User: The target is a bacterial putative mobilization C protein, with this sequence: MSELTELASNKKVKQPNRKDKKQISFRVSETEYLNLERSAKVLNISVPAFVKKKAQGARLVSPKIDPEHSKEIARQLAGMGNNLNQLTKTVHTLDFVDKKAQERLEADLRRALNGLGEIWRQLT

The starting nanobody, numbered sequentially along its chain, is: DVQLVESGGGLVQPGGSLRLSCAASESLSNINLLAWYRQGPGEQRELVAVIAIYGIIYYADSVKGRFTISRDNAKNMVYLLMSNLRPEDTAVYYCNRGPKSPWGQGTQVTVSS

Co-folded model of the target and the binder:
Amino acid sequence: MSELTELASNKKVKQPNRKDKKQISFRVSETEYLNLERSAKVLNISVPAFVKKKAQGARLVSPKIDPEHSKEIARQLAGMGNNLNQLTKTVHTLDFVDKKAQERLEADLRRALNGLGEIWRQLT
Amino acid sequence: DVQLVESGGGLVQPGGSLRLSCAASESLSNINLLAWYRQGPGEQRELVAVIAIYGIIYYADSVKGRFTISRDNAKNMVYLLMSNLRPEDTAVYYCNRGPKSPWGQGTQVTVSS
Repeated sequence: MSELTELASNKKVKQPNRKDKKQISFRVSETEYLNLERSAKVLNISVPAFVKKKAQGARLVSPKIDPEHSKEIARQLAGMGNNLNQLTKTVHTLDFVDKKAQERLEADLRRALNGLGEIWRQLT
Repeated sequence: DVQLVESGGGLVQPGGSLRLSCAASESLSNINLLAWYRQGPGEQRELVAVIAIYGIIYYADSVKGRFTISRDNAKNMVYLLMSNLRPEDTAVYYCNRGPKSPWGQGTQVTVSS
């Protein structure tokens, strides 16, 4: 705490000119640091600046499903997707008297397929 | 190779009710869609109702509100409950998986005073 306060006041000493009053410090593994360094280098900024920027832009996310449950849910969604795809093909062959009703049902089934695909991609 | 057998037809007065049955030779869990068709005298076969997986149900406008399609997976049966029957509902009724599948003998429904 006192080191940060002293750093802000000196003009001829070789100390950083710090405009911010708070410091956050934490440790990372060697592999984690190398990854952060690579990302920061792509953006031509320092590692601390990169981390600060990412943290300020981060959105809150719900706790994710653990990997084993995610794999099981993905398998079930793939099975449902296959069934819906086969159902859509069967509906296409039906001889509806009202062709607009047939088109609406086909569109609804394709929308459901797209929705399952979006969820499946989030789990895999 | 799924065989579907229609039954439950008969003679009924206008305003009456009948329940048709479609017995499947294998588990309904292997059948994604089942449909009722009908063919009146001198007419082409027309789609009446559809029941499919995930609760998908469809009715032709001519029967909407009067007919109810349902399934009983334990009995391997699909039903068509027909209420408030009219003379124009007179037809041979068929259940089928789609128009490319073999047709059964059907079951005759006659609505006459």

Model: All structures and binding outcomes here are computed predictions, and none has been measured.

User: Binder Asn32, in CDR1, only grazes target Asn83, Gln86 and Leu87. What does p.Asn32Leu do?

Model: The modelled interaction gets stronger, so the mutation is carried forward. Leucine packs against target Asn83 and Gln86, probably fitting this helix surface more snugly than the polar amide, although binder Tyr58 loses its contact with target Ala101.

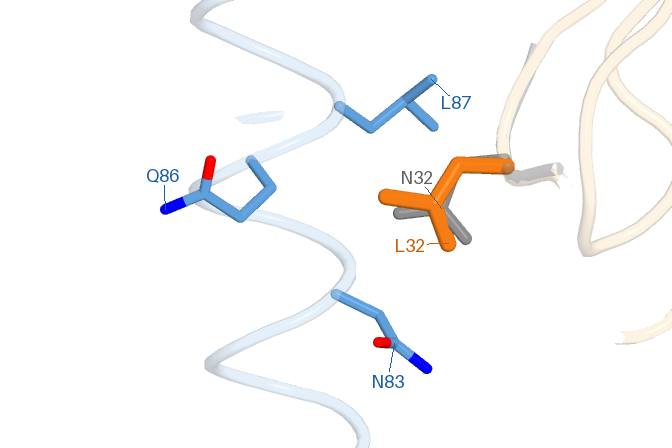
Binder p.Asn32Leu is shown with the old side chain in gray, the new one in orange, and target Asn83, Gln86 and Leu87 in blue. The close-ups each come from a single predicted structure, whose polar contacts are dashed; a bond that most other predictions lack is treated as absent in the text.

User: In CDR2, binder Ala52 rests against target Leu87. How does p.Ala52Leu fare?

Model: Predicted affinity decreases sharply against the best design so far, and no reliable binding pose emerges. Alanine already reaches the target, so there may be no room for more.

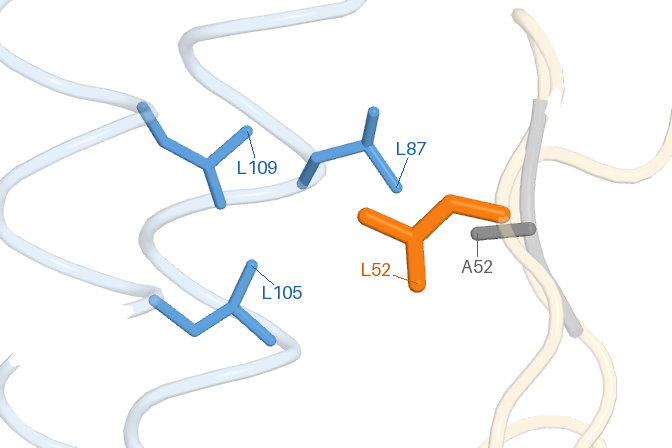
Binder p.Ala52Leu is shown with target Leu87, Leu105 and Leu109.

User: Binder Tyr54, also in CDR2, packs against target Met80 and Leu84 and hydrogen-bonds to Asn83. What about p.Tyr54Ser?

Model: The modelled interaction gets much weaker, leaving the pose uncertain. Serine keeps a hydroxyl but probably lacks the reach and nonpolar surface of the ring.

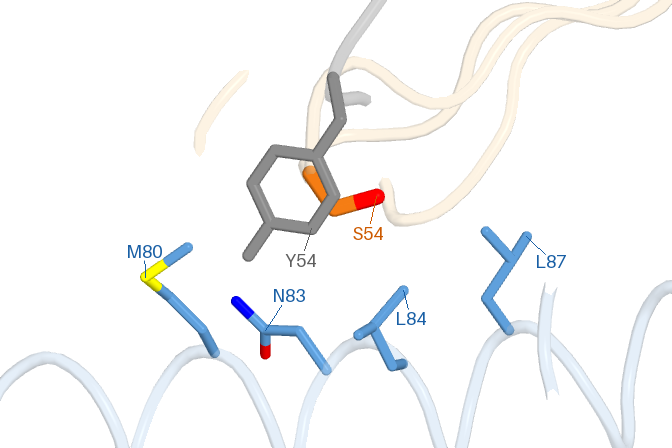
Binder p.Tyr54Ser is shown with target Met80, Asn83, Leu84 and Leu87.

User: And p.Tyr54Ile, putting a hydrophobic side chain where tyrosine meets target Met80 and Leu84?

Model: Predicted affinity decreases steeply, with no dependable pose. Hydrophobicity alone seems insufficient, since isoleucine has neither a flat ring nor a group that can hydrogen-bond to target Asn83.

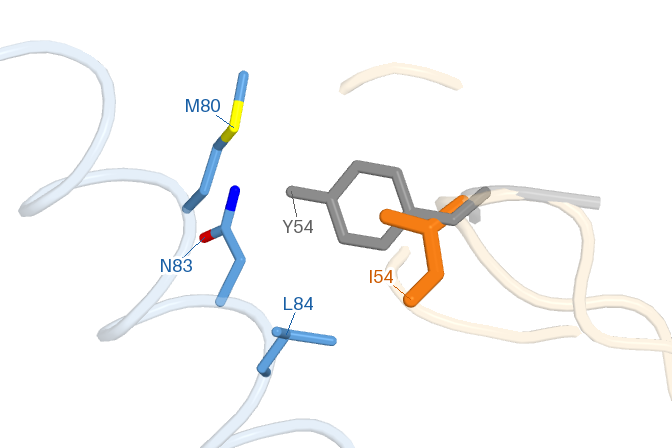
Binder p.Tyr54Ile is shown with target Met80, Asn83 and Leu84.

User: In CDR3, binder Pro99 lies against target Thr93 and Leu94. What happens with p.Pro99Ile?

Model: Predicted affinity is about unchanged, and proline stays. Isoleucine keeps the contact with target Thr93 but loses Leu94, suggesting some tolerance at this position.

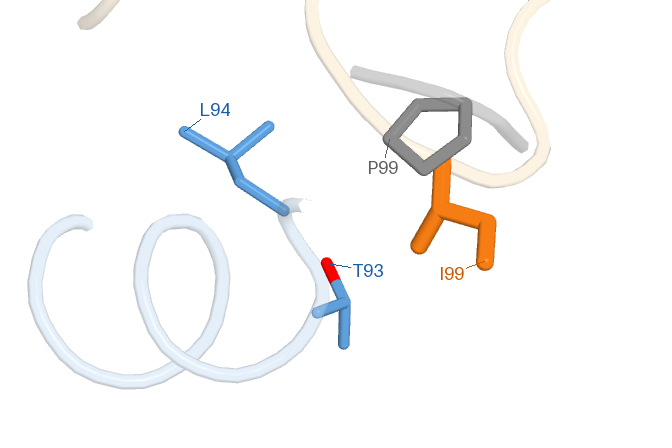
Binder p.Pro99Ile is shown with target Thr93 and Leu94.

User: What if p.Tyr54Arg replaces the binder tyrosine that contacts target Met80, Asn83 and Leu84?

Model: The modelled interaction gets far weaker, and the binder cannot be placed with confidence. Arginine can donate hydrogen bonds, but its flexible, charged side chain is probably a poor substitute for a ring beside nonpolar residues.

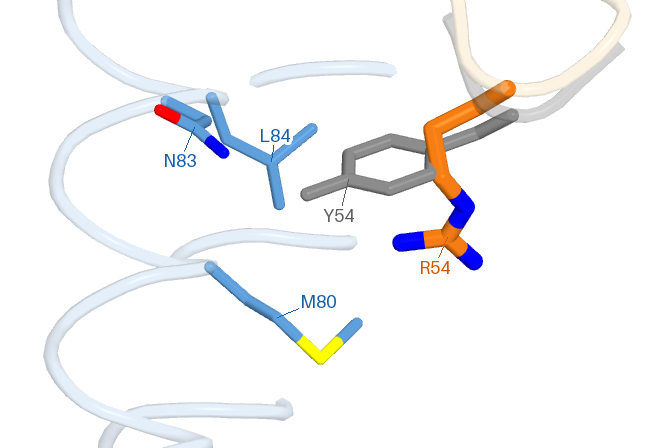
Binder p.Tyr54Arg, laid onto the earlier design's pose, is shown with target Met80, Asn83 and Leu84.

User: Binder Ile56, in CDR2, lightly touches target Leu87, Leu105 and Leu109. How does p.Ile56Asn compare?

Model: There is a large decrease in predicted affinity, and no convincing pose. Light as those contacts are, they are all with leucines, which would offer a polar amide no side-chain hydrogen bonds.

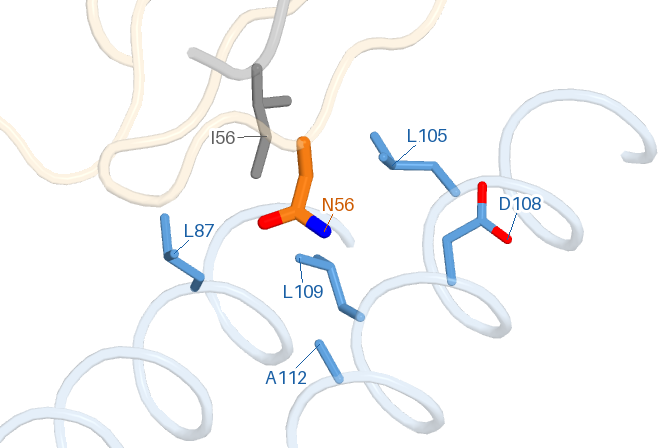
Binder p.Ile56Asn is shown with target Leu87, Leu105, Asp108, Leu109 and Ala112.

User: With p.Tyr54His, a different ring takes the place of the one against target Met80, Asn83 and Leu84. What follows?

Model: The modelled interaction gets much weaker, without a trustworthy pose. Histidine is shorter and more polar, so it may be unable to cover the nonpolar patch and reach target Asn83 as tyrosine does.

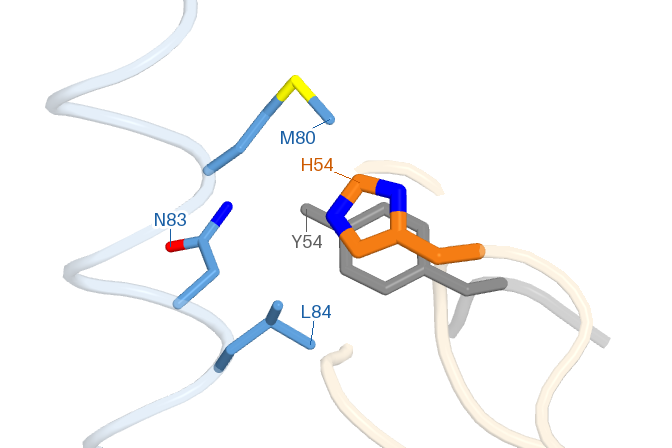
Binder p.Tyr54His is shown with target Met80, Asn83 and Leu84.

User: Binder Leu32 packs against target Asn83 and Gln86. What does p.Leu32Tyr give?

Model: Predicted affinity decreases greatly, and the pose is unresolved. The larger, stiffer side chain may sit less comfortably against the helix than leucine.

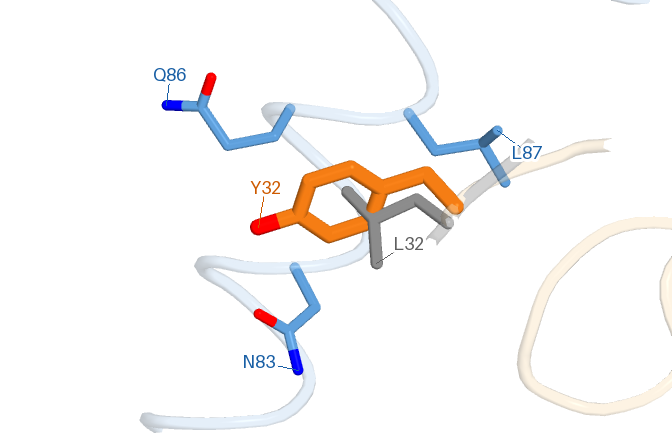
Binder p.Leu32Tyr is shown with target Asn83, Gln86 and Leu87.

User: And p.Ala52Tyr, where the binder's alanine meets target Leu87?

Model: This variant's modelled interaction is far weaker, with no credible pose. Leucine and tyrosine have the same effect here, which points to a tight space suited to a small residue.

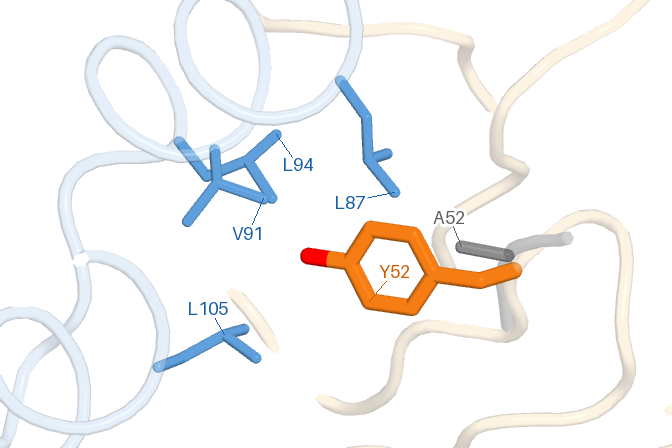
Binder p.Ala52Tyr, laid onto the earlier design's pose, is shown with target Leu87, Val91, Leu94 and Leu105.

User: What about p.Ile56Asp, changing the binder isoleucine that brushes target Leu87, Leu105 and Leu109?

Model: Predicted affinity decreases sharply, and no pose is well supported. As with asparagine, the likely cost is stripping water from a polar group among leucines, and this group is also charged.

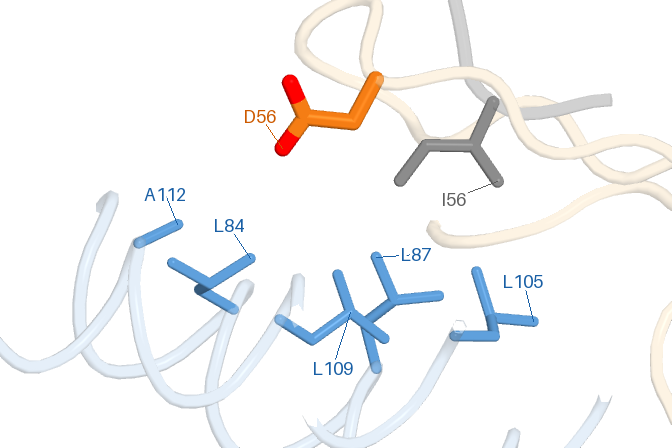
Binder p.Ile56Asp is shown with target Leu84, Leu87, Leu105, Leu109 and Ala112.

User: Binder Gly98, in CDR3, makes only glancing contact with target Leu94. How does p.Gly98Ser do?

Model: Predicted affinity increases, and this variant, which also carries Leu32, becomes the best design so far. Serine lightly touches target Thr90, Thr93 and Leu94. Such faint contacts do not fully explain the gain, but a small side chain might fill a gap or steady the loop.

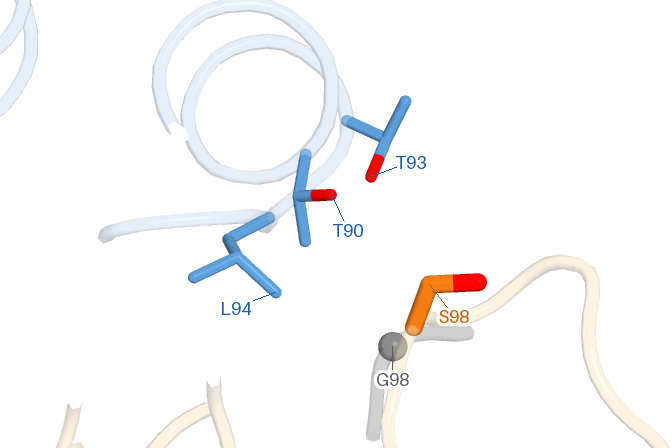
Binder p.Gly98Ser is shown with target Thr90, Thr93 and Leu94.

User: In this design, binder Ile56 packs against target Leu105. What is the effect of p.Ile56Leu?

Model: The modelled interaction holds about level, so isoleucine is retained. Leucine contacts both target Leu105 and Leu109, with no clear benefit from the addition. Given the asparagine and aspartate results, nonpolar character seems to matter more here than exact branching.

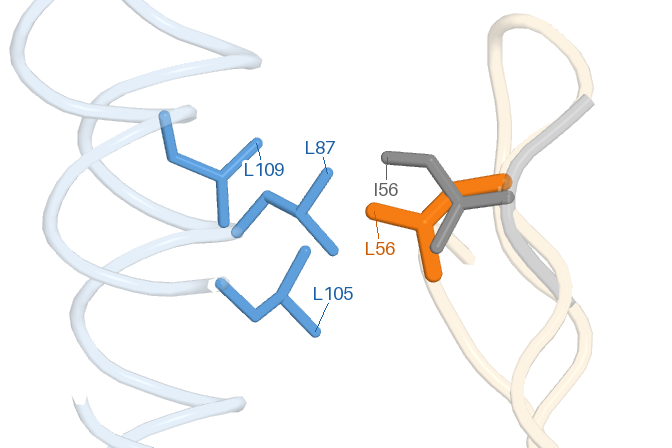
Binder p.Ile56Leu is shown with target Leu87, Leu105 and Leu109.

User: Binder Leu33, in CDR1, sits against target Leu87, Thr90 and Leu94. How does p.Leu33Phe turn out?

Model: A large decrease in predicted affinity follows, and the pose becomes unreliable. Phenylalanine is hydrophobic too, so the likelier problem is shape: its ring may crowd a site that leucine already fills.

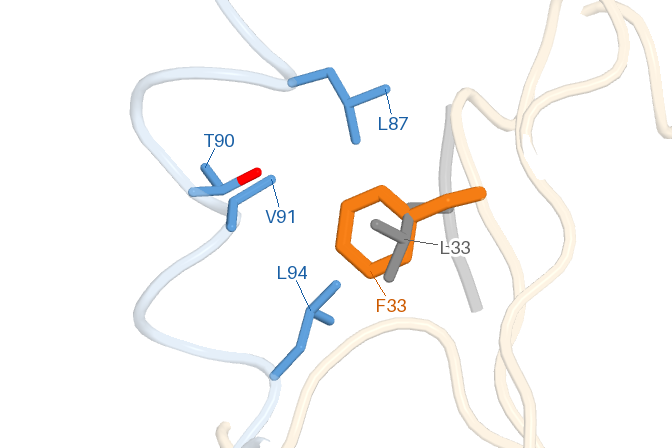
Binder p.Leu33Phe is shown with target Leu87, Thr90, Val91 and Leu94.

User: Binder Leu32 still contacts target Asn83 and Gln86. What does p.Leu32Tyr do now that Ser98 is present?

Model: The modelled interaction again gets much weaker. This time there is a pose, in which tyrosine packs against both target residues and hydrogen-bonds to Asn83. These contacts do not explain the loss, and they show that an added hydrogen bond need not improve a design.

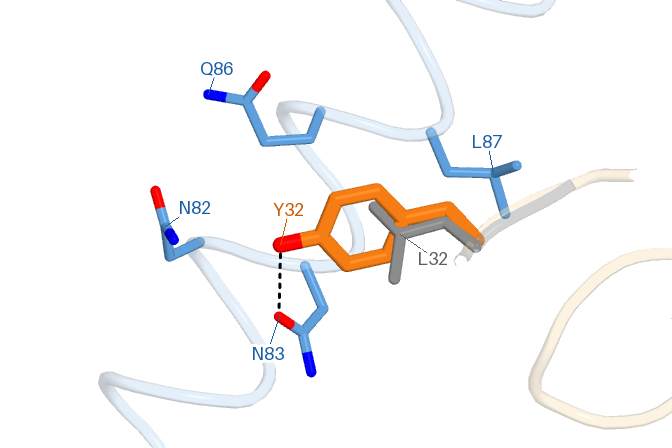
Binder p.Leu32Tyr is shown with target Asn82, Asn83, Gln86 and Leu87.

User: Binder Ser98 skims target Thr90, Thr93 and Leu94. What comes of p.Ser98Tyr?

Model: Predicted affinity decreases steeply, with no firm placement of the binder. The space probably accepts the small step from glycine to serine but cannot hold an aromatic ring.

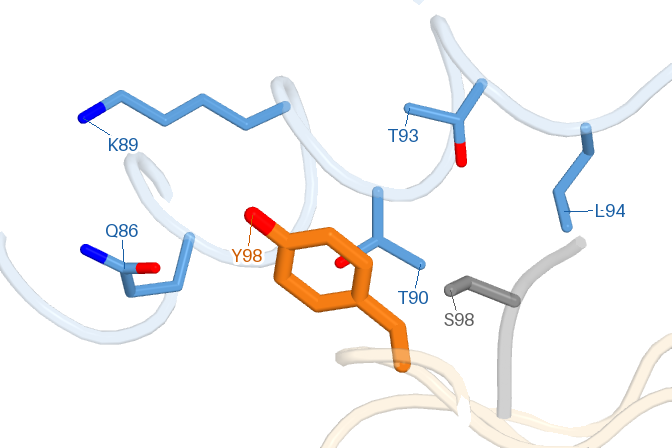
Binder p.Ser98Tyr, laid onto the earlier design's pose, is shown with target Gln86, Lys89, Thr90, Thr93 and Leu94.

User: Binder Val50, in CDR2, packs against target Leu94. How does p.Val50Phe fare?

Model: The modelled interaction gets stronger, and Phe50 joins Leu32 and Ser98 in the best design so far. The ring keeps target Leu94 and also reaches Phe96 and Leu105. It probably fills hydrophobic space between the target's loop and helix that valine leaves open.

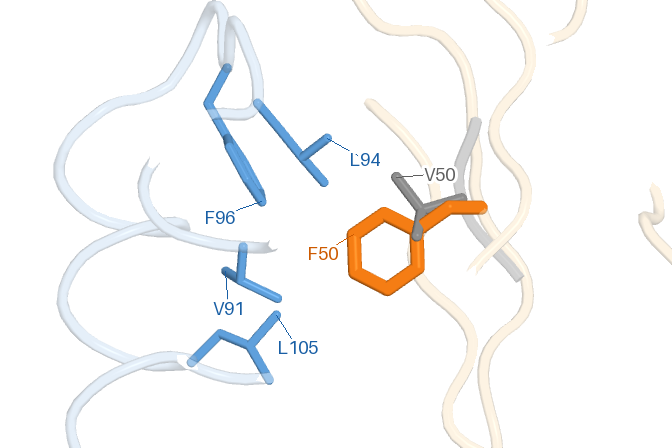
Binder p.Val50Phe is shown with target Val91, Leu94, Phe96 and Leu105.

User: Binder Tyr54 now packs against target Met80, Asn83 and Leu84, still hydrogen-bonding to Asn83. What does p.Tyr54Ala do?

Model: Predicted affinity decreases greatly, so tyrosine stays. Alanine makes no consistent contact with the target, and a new contact between binder Ile53 and target Leu87 does not compensate. Like the other replacements, it apparently lacks tyrosine's combination of broad packing and a well-placed hydrogen bond.

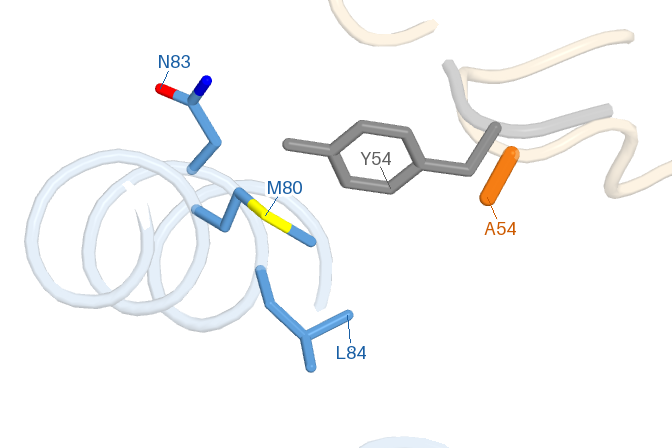
Binder p.Tyr54Ala is shown with target Met80, Asn83 and Leu84.

User: Which design is best overall?

Model: It is p.Asn32Leu + p.Val50Phe + p.Gly98Ser. Its modelled interaction is far stronger than the starting nanobody's, though the predicted interface is only moderately confident.

Its sequence is: DVQLVESGGGLVQPGGSLRLSCAASESLSNILLLAWYRQGPGEQRELVAFIAIYGIIYYADSVKGRFTISRDNAKNMVYLLMSNLRPEDTAVYYCNRSPKSPWGQGTQVTVSS

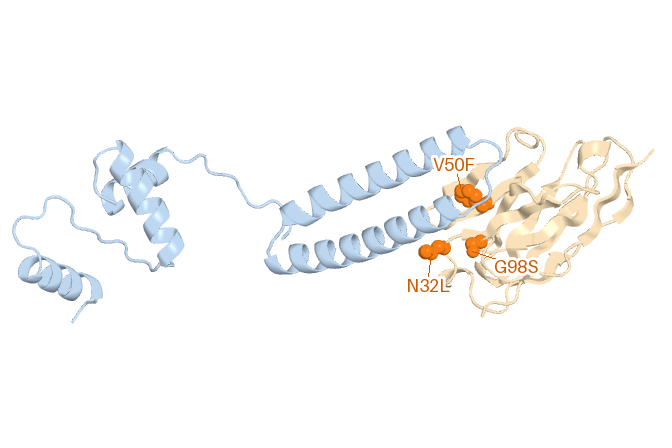
The whole final complex is shown with the target in pale blue, the binder in pale orange, and the side chains that differ from the start as orange spheres.

User: What does this target want from a binder?

Model: The predictions favor closely fitted, mostly nonpolar side chains along the target helix from Met80 to Thr93, the following loop at Leu94 and Phe96, and nearby Leu105. Binder Tyr54 appears to be an anchor, covering target Met80 and Leu84 while hydrogen-bonding to Asn83. Binder Leu32 suits target Asn83 and Gln86, Leu33 fits against Leu87, Thr90 and Leu94, and Phe50 bridges Leu94, Phe96 and Leu105.

On the binder, they also favor isoleucine or leucine at 56 and small residues at 52 and 98, namely alanine and serine, while 99 accepts proline or isoleucine. Binder Leu47 and Tyr58 contact target Phe96, Ile53 contacts target Asn83, and Asp61 lies near the like-charged target Asp98, but no variant tests these positions.

The predictions argue against replacing binder Tyr54, placing polar or charged groups at 56, enlarging Ala52, or adding aromatic rings at 32, 33 or 98. A ring is favored at 50, where there seems to be hydrophobic space for it to fill.